# Nanobody substitutions against a Pseudomonas DUF4124 domain-containing protein

Target, a DUF4124 domain-containing protein from Pseudomonas: MRHWWLLLILLPLLATAEIYRWTDAKGTLHYGERPPAGAQKVDVRPQVIERDAATQAREERTERFFGARREEQAKTAVEAQQKQSSRNERCRALRSNLGTLNSGRKLYYRDDKGERVFYSDEQLSTARRKIDARLAADCA

Starting nanobody, numbered sequentially along the chain: EVQLVESGGGLVQTGDSLRLSCAASGSTFGINMHAWFRQAPGKQRELVARVILQVLENYADFAKVRFTISRDTAKQTVYLQMSSLRPEDTAVYYCAVSRGGRMYWGQGTQVTVSS

All structures and effects described here came from computation, and none was measured experimentally.

## Arg99 to Lys

Replacing Arg99 with Lys in CDR3 left predicted affinity essentially unchanged. Neither side chain made a steady contact with the target, and the swap preserved the positive charge. The starting nanobody remained the best design so far.

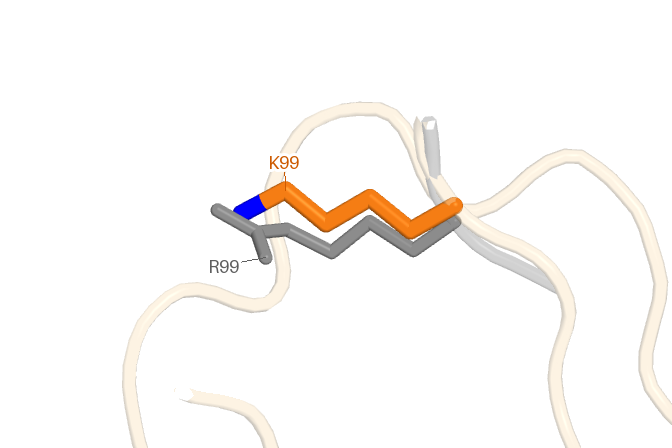
Arg99 to Lys, with the old side chain gray and the new one orange; target residues, blue in these close-ups, are too distant to appear here. These views use one predicted model apiece and draw its polar contacts as dashes; a bond that most other predictions lack is treated as absent in the text.

## Met33 to Asn and Leu53 to Gln

Met33 to Asn in CDR1, with Leu53 to Gln in CDR2, was expected to reduce affinity sharply. Met33 had rested against the target's Tyr109, and Leu53 against its Asn97 and Leu101. The variant could not be placed reliably on the target, perhaps because polar amides were poor replacements for these hydrophobic side chains.

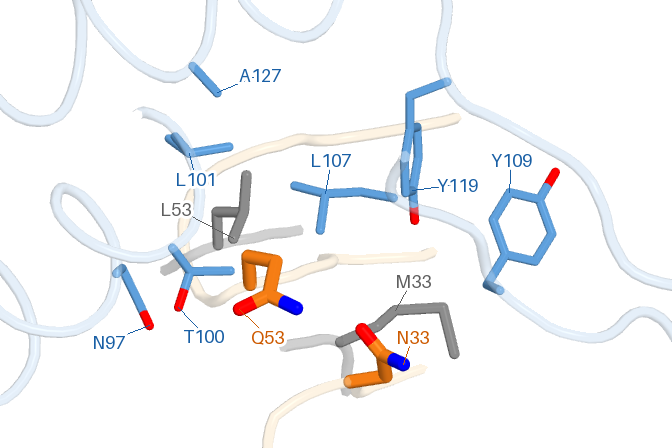
Leu53 to Gln and Met33 to Asn, with target residues including Asn97, Leu101 and Tyr109.

## Asn32 to Glu and Leu56 to Phe

The predicted effect of Asn32 to Glu in CDR1 and Leu56 to Phe in CDR2 was strongly negative. Asn32 had hydrogen-bonded to the target's Tyr119, while Leu56 lay along its helix at Gln123, Thr126, Ala127 and Lys130. No dependable binding geometry emerged, so the new charge and the larger ring could not be judged separately.

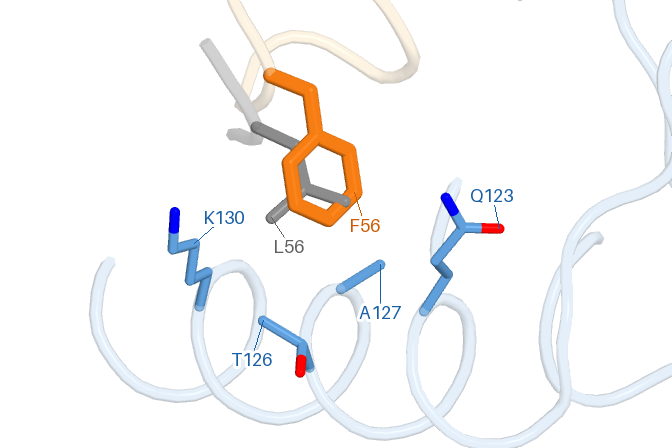
Leu56 to Phe beside target Gln123, Thr126, Ala127 and Lys130.

## Phe29 to Leu and Arg50 to Ile

With Phe29 to Leu in CDR1 and Arg50 to Ile in CDR2, predicted affinity decreased. Leu29 lost the phenylalanine's faint contact with target Arg92 and Ser96. Ile50 touched target Tyr109 but could not reproduce the arginine's hydrogen bond to it. Hydrogen bonds from Asn32 to target Tyr119 and from Gln54 to target Asn97 also disappeared, suggesting a disturbance beyond the substituted sites.

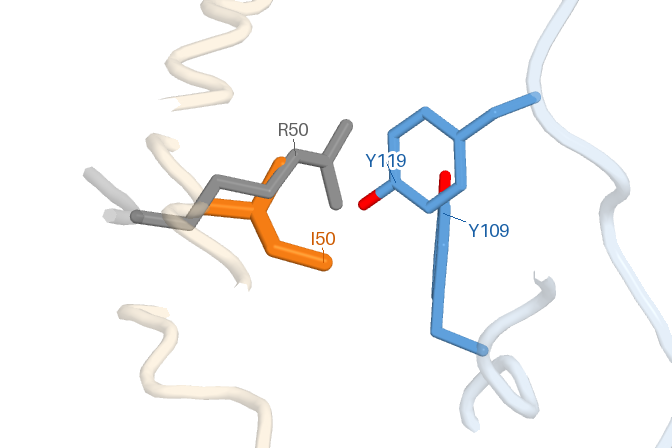
Arg50 to Ile near target Tyr109 and Tyr119.

## Gln54 to Gly and Leu56 to Val

Two CDR2 substitutions, Gln54 to Gly and Leu56 to Val, were expected to enhance affinity, and this variant became the best design so far. Gln54 had hydrogen-bonded to target Arg90, Leu94, Asn97 and Arg134, whereas glycine only grazed the last two. Val56 kept contact with target Thr126 and Ala127.

In exchange, the binder's Val55 gained a backbone hydrogen bond to target Lys130, Ile52 reached target Gln123, and Asn32 settled against target Tyr119. Smaller residues may have let the loop seat better, outweighing the lost bonds.

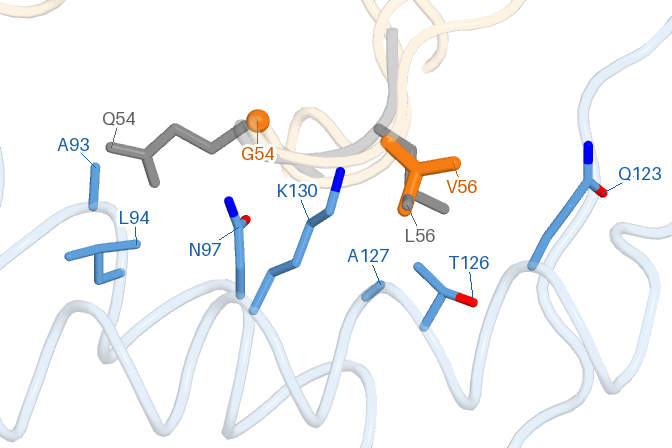
Gln54 to Gly and Leu56 to Val, with target residues including Leu94, Asn97, Thr126 and Ala127.

## Arg50 to His and Gly54 to Arg

Combining Arg50 to His with Gly54 to Arg was predicted to destabilize the complex substantially. His50 touched target Tyr109 without the hydrogen bond, and Arg54 leaned on target Ala93. Asn32 lost its hold on target Tyr119, and Asn58 its hydrogen bond to target Gln123. A long cation may be awkward at position 54, close to the target's Arg134.

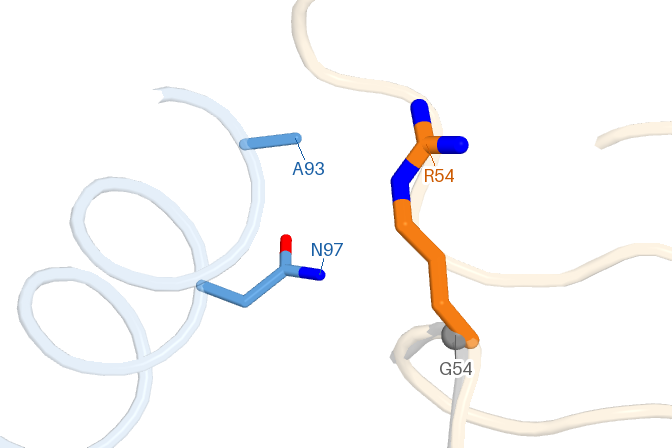
Gly54 to Arg beside target Ala93 and Asn97.

## Ile52 to Val and Ser98 to Leu

Ile52 to Val in CDR2, together with Ser98 to Leu in CDR3, was expected to hurt considerably. Ile52 had spanned target Tyr119 and Gln123, and Ser98 had sat against target Tyr109. The variant's position on the target was too uncertain to interpret, though either a shortened contact or crowding by leucine was plausible.

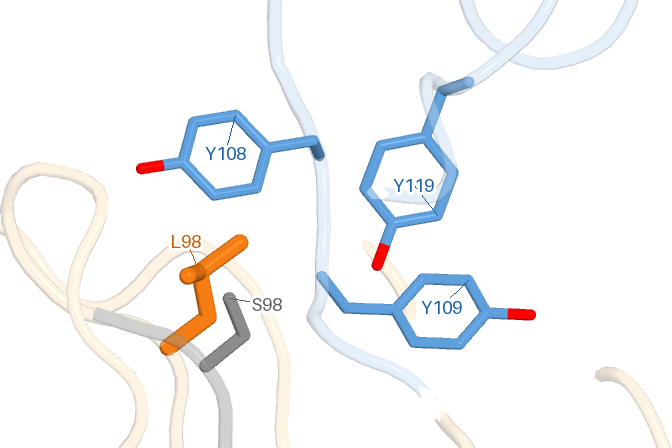
Ser98 to Leu near target Tyr108, Tyr109 and Tyr119.

## Asn32 to Ile and Val56 to Leu

Predicted affinity fell when Asn32 became Ile and Val56 reverted to Leu. Isoleucine could not hydrogen-bond to target Tyr119 and only brushed that region. Leu56 regained target Gln123 and Lys130, but Ile52 and Asn58 lost their contacts with the former, and Val55 its backbone bond to the latter. The longer side chain appeared to compete with its neighbours.

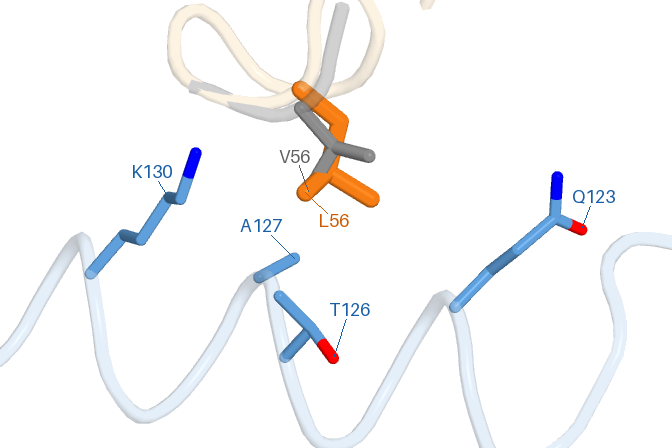
Val56 to Leu beside target Gln123, Thr126, Ala127 and Lys130.

## Asn32 to Tyr and Leu53 to Arg

Asn32 to Tyr with Leu53 to Arg had a large negative predicted effect, and no trustworthy model of the complex resulted. Leu53 had occupied a largely nonpolar site by target Leu101 and Ala127, where burying a charge would probably be costly. Tyrosine also added bulk where Asn32 had met target Tyr119.

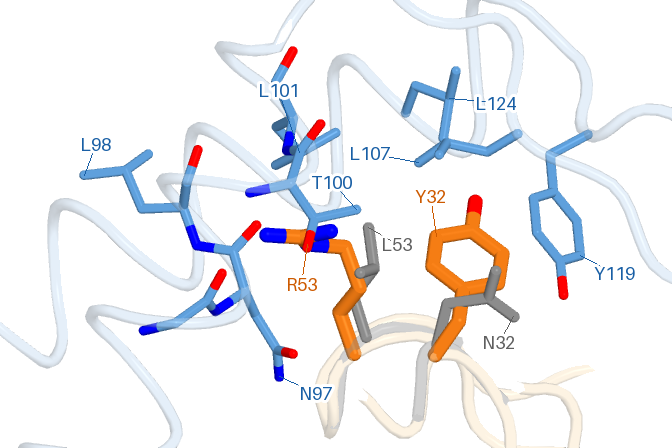
Leu53 to Arg and Asn32 to Tyr, laid onto the earlier design's pose, with target residues including Asn97, Leu101 and Tyr119.

## Phe29 to Tyr and Met103 to Tyr

Tyrosines in place of Phe29 and of Met103 in CDR3 were expected to reduce affinity markedly. Tyr29 stayed marginal at target Ser96. Tyr103 kept the methionine's contacts with target Tyr109 and Arg110 and added a hydrogen bond to the latter's backbone. Asn32 let go of target Tyr119, but the contacts did not clearly explain so large a drop.

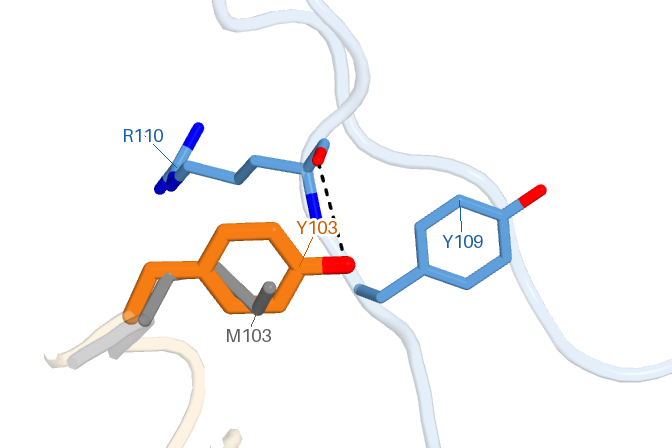
Met103 to Tyr beside target Tyr109 and Arg110.

## Val55 to Glu and Gly101 to Ile

Predicted affinity decreased steeply with Val55 to Glu in CDR2 and Gly101 to Ile in CDR3. Glu55 formed a salt bridge with target Arg134 but gave up valine's contacts with target Ala127 and Ile131. Ile101 retained the backbone hydrogen bond to target Arg110, while Met103 lost target Tyr109. The ion pair may have been a poor trade for hydrophobic packing, although the isoleucine could share the blame.

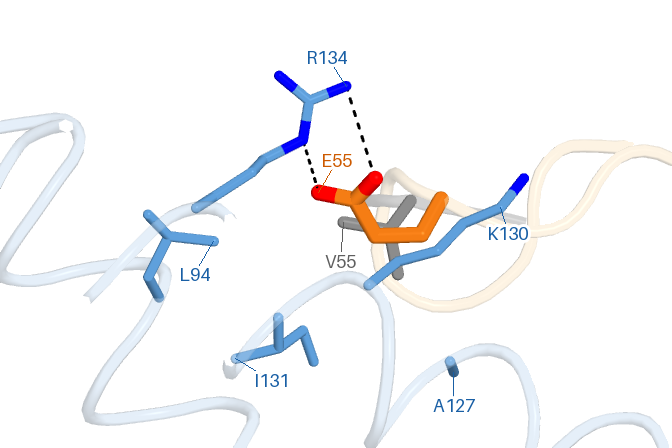
Val55 to Glu among target Leu94, Ala127, Lys130, Ile131 and Arg134.

## Gly54 to Gln and Met103 to Leu

Restoring Gln in place of Gly54, alongside Met103 to Leu, was predicted to destabilize the complex greatly. The glutamine recovered none of its original hydrogen bonds and merely skimmed the target. Leu103 kept target Tyr109 and Arg110 and reached Asp111, while Asn32 packed less closely with target Tyr119. These modest changes left the size of the loss unexplained.

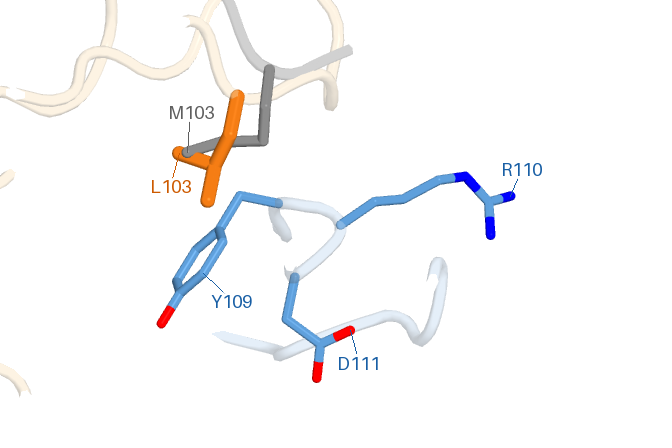
Met103 to Leu beside target Tyr109, Arg110 and Asp111.

## Ile52 to Val and Asn58 to His

Ile52 to Val and Asn58 to His, both in CDR2, were expected to hurt badly. Val52 still touched target Tyr119 but fell short of Gln123, and His58 lost the asparagine's hydrogen bond to that same glutamine. Gly101 also lost its backbone bond to target Arg110. Releasing Gln123 from both positions probably contributed.

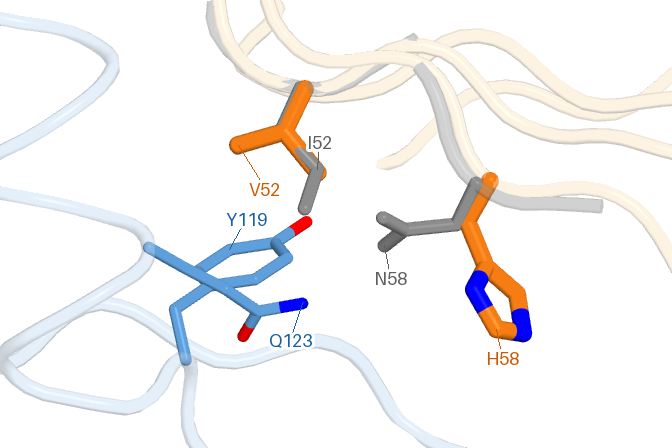
Ile52 to Val and Asn58 to His near target Tyr119 and Gln123.

## Leu53 to Phe

The predicted effect of Leu53 to Phe was positive, making this the best design so far. The ring preserved leucine's contacts with target Asn97, Leu101 and Ala127 and extended to Leu107, Tyr119 and Leu124, while the backbone hydrogen bond to Asn97 survived. Here a lone substitution could take the credit. Fuller occupation of a hydrophobic pocket apparently outweighed the loss of Asn32's packing with target Tyr119 and Gly101's bond to target Arg110.

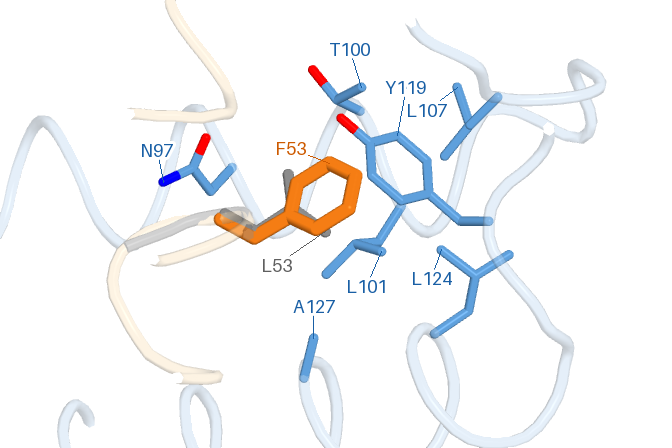
Leu53 to Phe among target residues including Leu101, Leu107, Tyr119 and Leu124.

## Asn32 to Thr and Arg50 to Ser

Asn32 to Thr with Arg50 to Ser was predicted to stabilize the complex, and both were carried forward into the new best design so far. Asn32 was by now only loosely engaged, as was its replacement. Ser50 abandoned arginine's hydrogen bond and packing with target Tyr109, showing that these were dispensable in this background. Meanwhile, framework Arg45 reached target Asp112, and Gly101 regained its bond to target Arg110. The smaller residues may have allowed a slight repositioning.

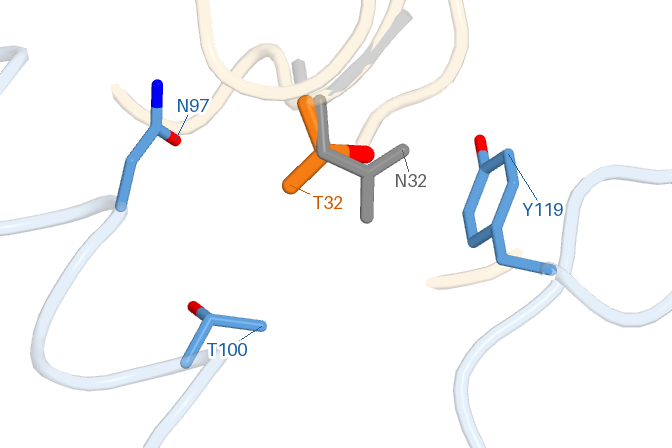
Asn32 to Thr near target Asn97, Thr100 and Tyr119.

## Val56 to Leu and Arg99 to Lys

Val56 to Leu plus Arg99 to Lys made no appreciable difference to predicted affinity and was not kept. Leu56 gained target Gln123 and Lys130 but lost Ala127, and Lys99 stayed clear of the target. Val55's backbone bond to target Lys130 gave way to one from Gly54 to target Arg134. Leucine was thus tolerable here, cautioning against blaming it alone for the earlier loss with Ile32.

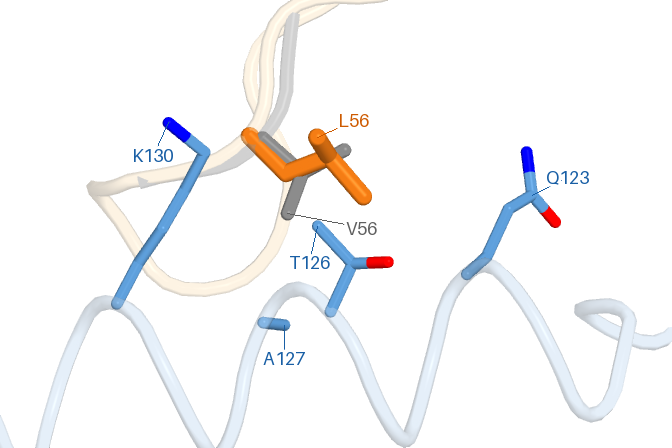
Val56 to Leu alongside target Gln123, Thr126, Ala127 and Lys130.

## Phe29 to Tyr and Phe53 to Trp

Phe29 to Tyr with Phe53 to Trp was expected to reduce affinity greatly. Tyr29 matched phenylalanine's contacts with target Arg92 and Ser96. Trp53 kept the pocket contacts and added target Thr100, but Val55 lost its backbone bond to target Lys130. The indole may have overfilled the site, though Tyr29 had also appeared in an earlier poor variant, so the cause remained ambiguous.

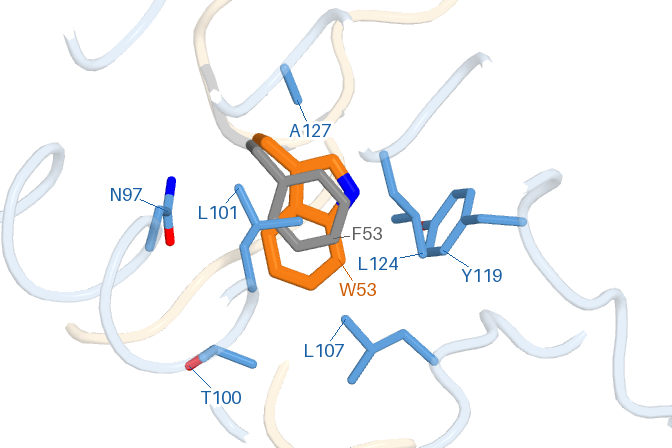
Phe53 to Trp among target residues including Thr100, Leu101, Leu107, Tyr119 and Leu124.

## What this target wants from a binder

The best design overall carried Asn32 to Thr, Arg50 to Ser, Leu53 to Phe, Gln54 to Gly and Leu56 to Val. Its predicted affinity was far above the starting nanobody's, and its interface was modelled with confidence.

Final sequence: EVQLVESGGGLVQTGDSLRLSCAASGSTFGITMHAWFRQAPGKQRELVASVIFGVVENYADFAKVRFTISRDTAKQTVYLQMSSLRPEDTAVYYCAVSRGGRMYWGQGTQVTVSS

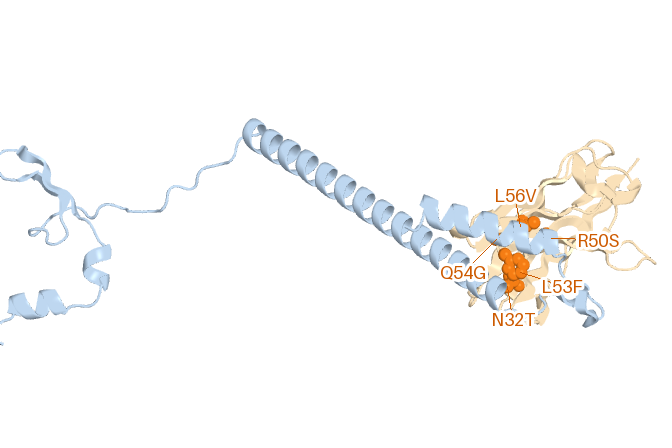
The final complex, with the target pale blue, the binder pale orange and the side chains that differ from the start as orange spheres.

The predictions favored a hydrophobic CDR2 fitted against the target's helices. The clearest preference was Phe53, in the pocket lined by target Leu101, Leu107, Tyr119, Leu124 and Ala127. Around it they favored Gly54, Val55 against target Ala127 and Ile131, Val or Leu at 56, and Ile52 and Asn58 holding target Gln123.

Further support came from Phe29 at target Arg92 and Ser96, Met33 at target Tyr109 and Tyr119, Gly101 and Met103 at target Arg110, and an Arg45 salt bridge to target Asp112. Small polar residues suited binder positions 32 and 50 in combination, and position 99 accepted Arg or Lys.

The predictions disfavored variants with polar, charged or oversized side chains at binder position 53, long ones at 54, Glu55, Val52, Tyr29 or a replacement for Met103, although all of these were tested in pairs. An added hydrogen bond or salt bridge did not guarantee higher predicted affinity, and the better designs appeared to owe more to a close fit of the whole loop.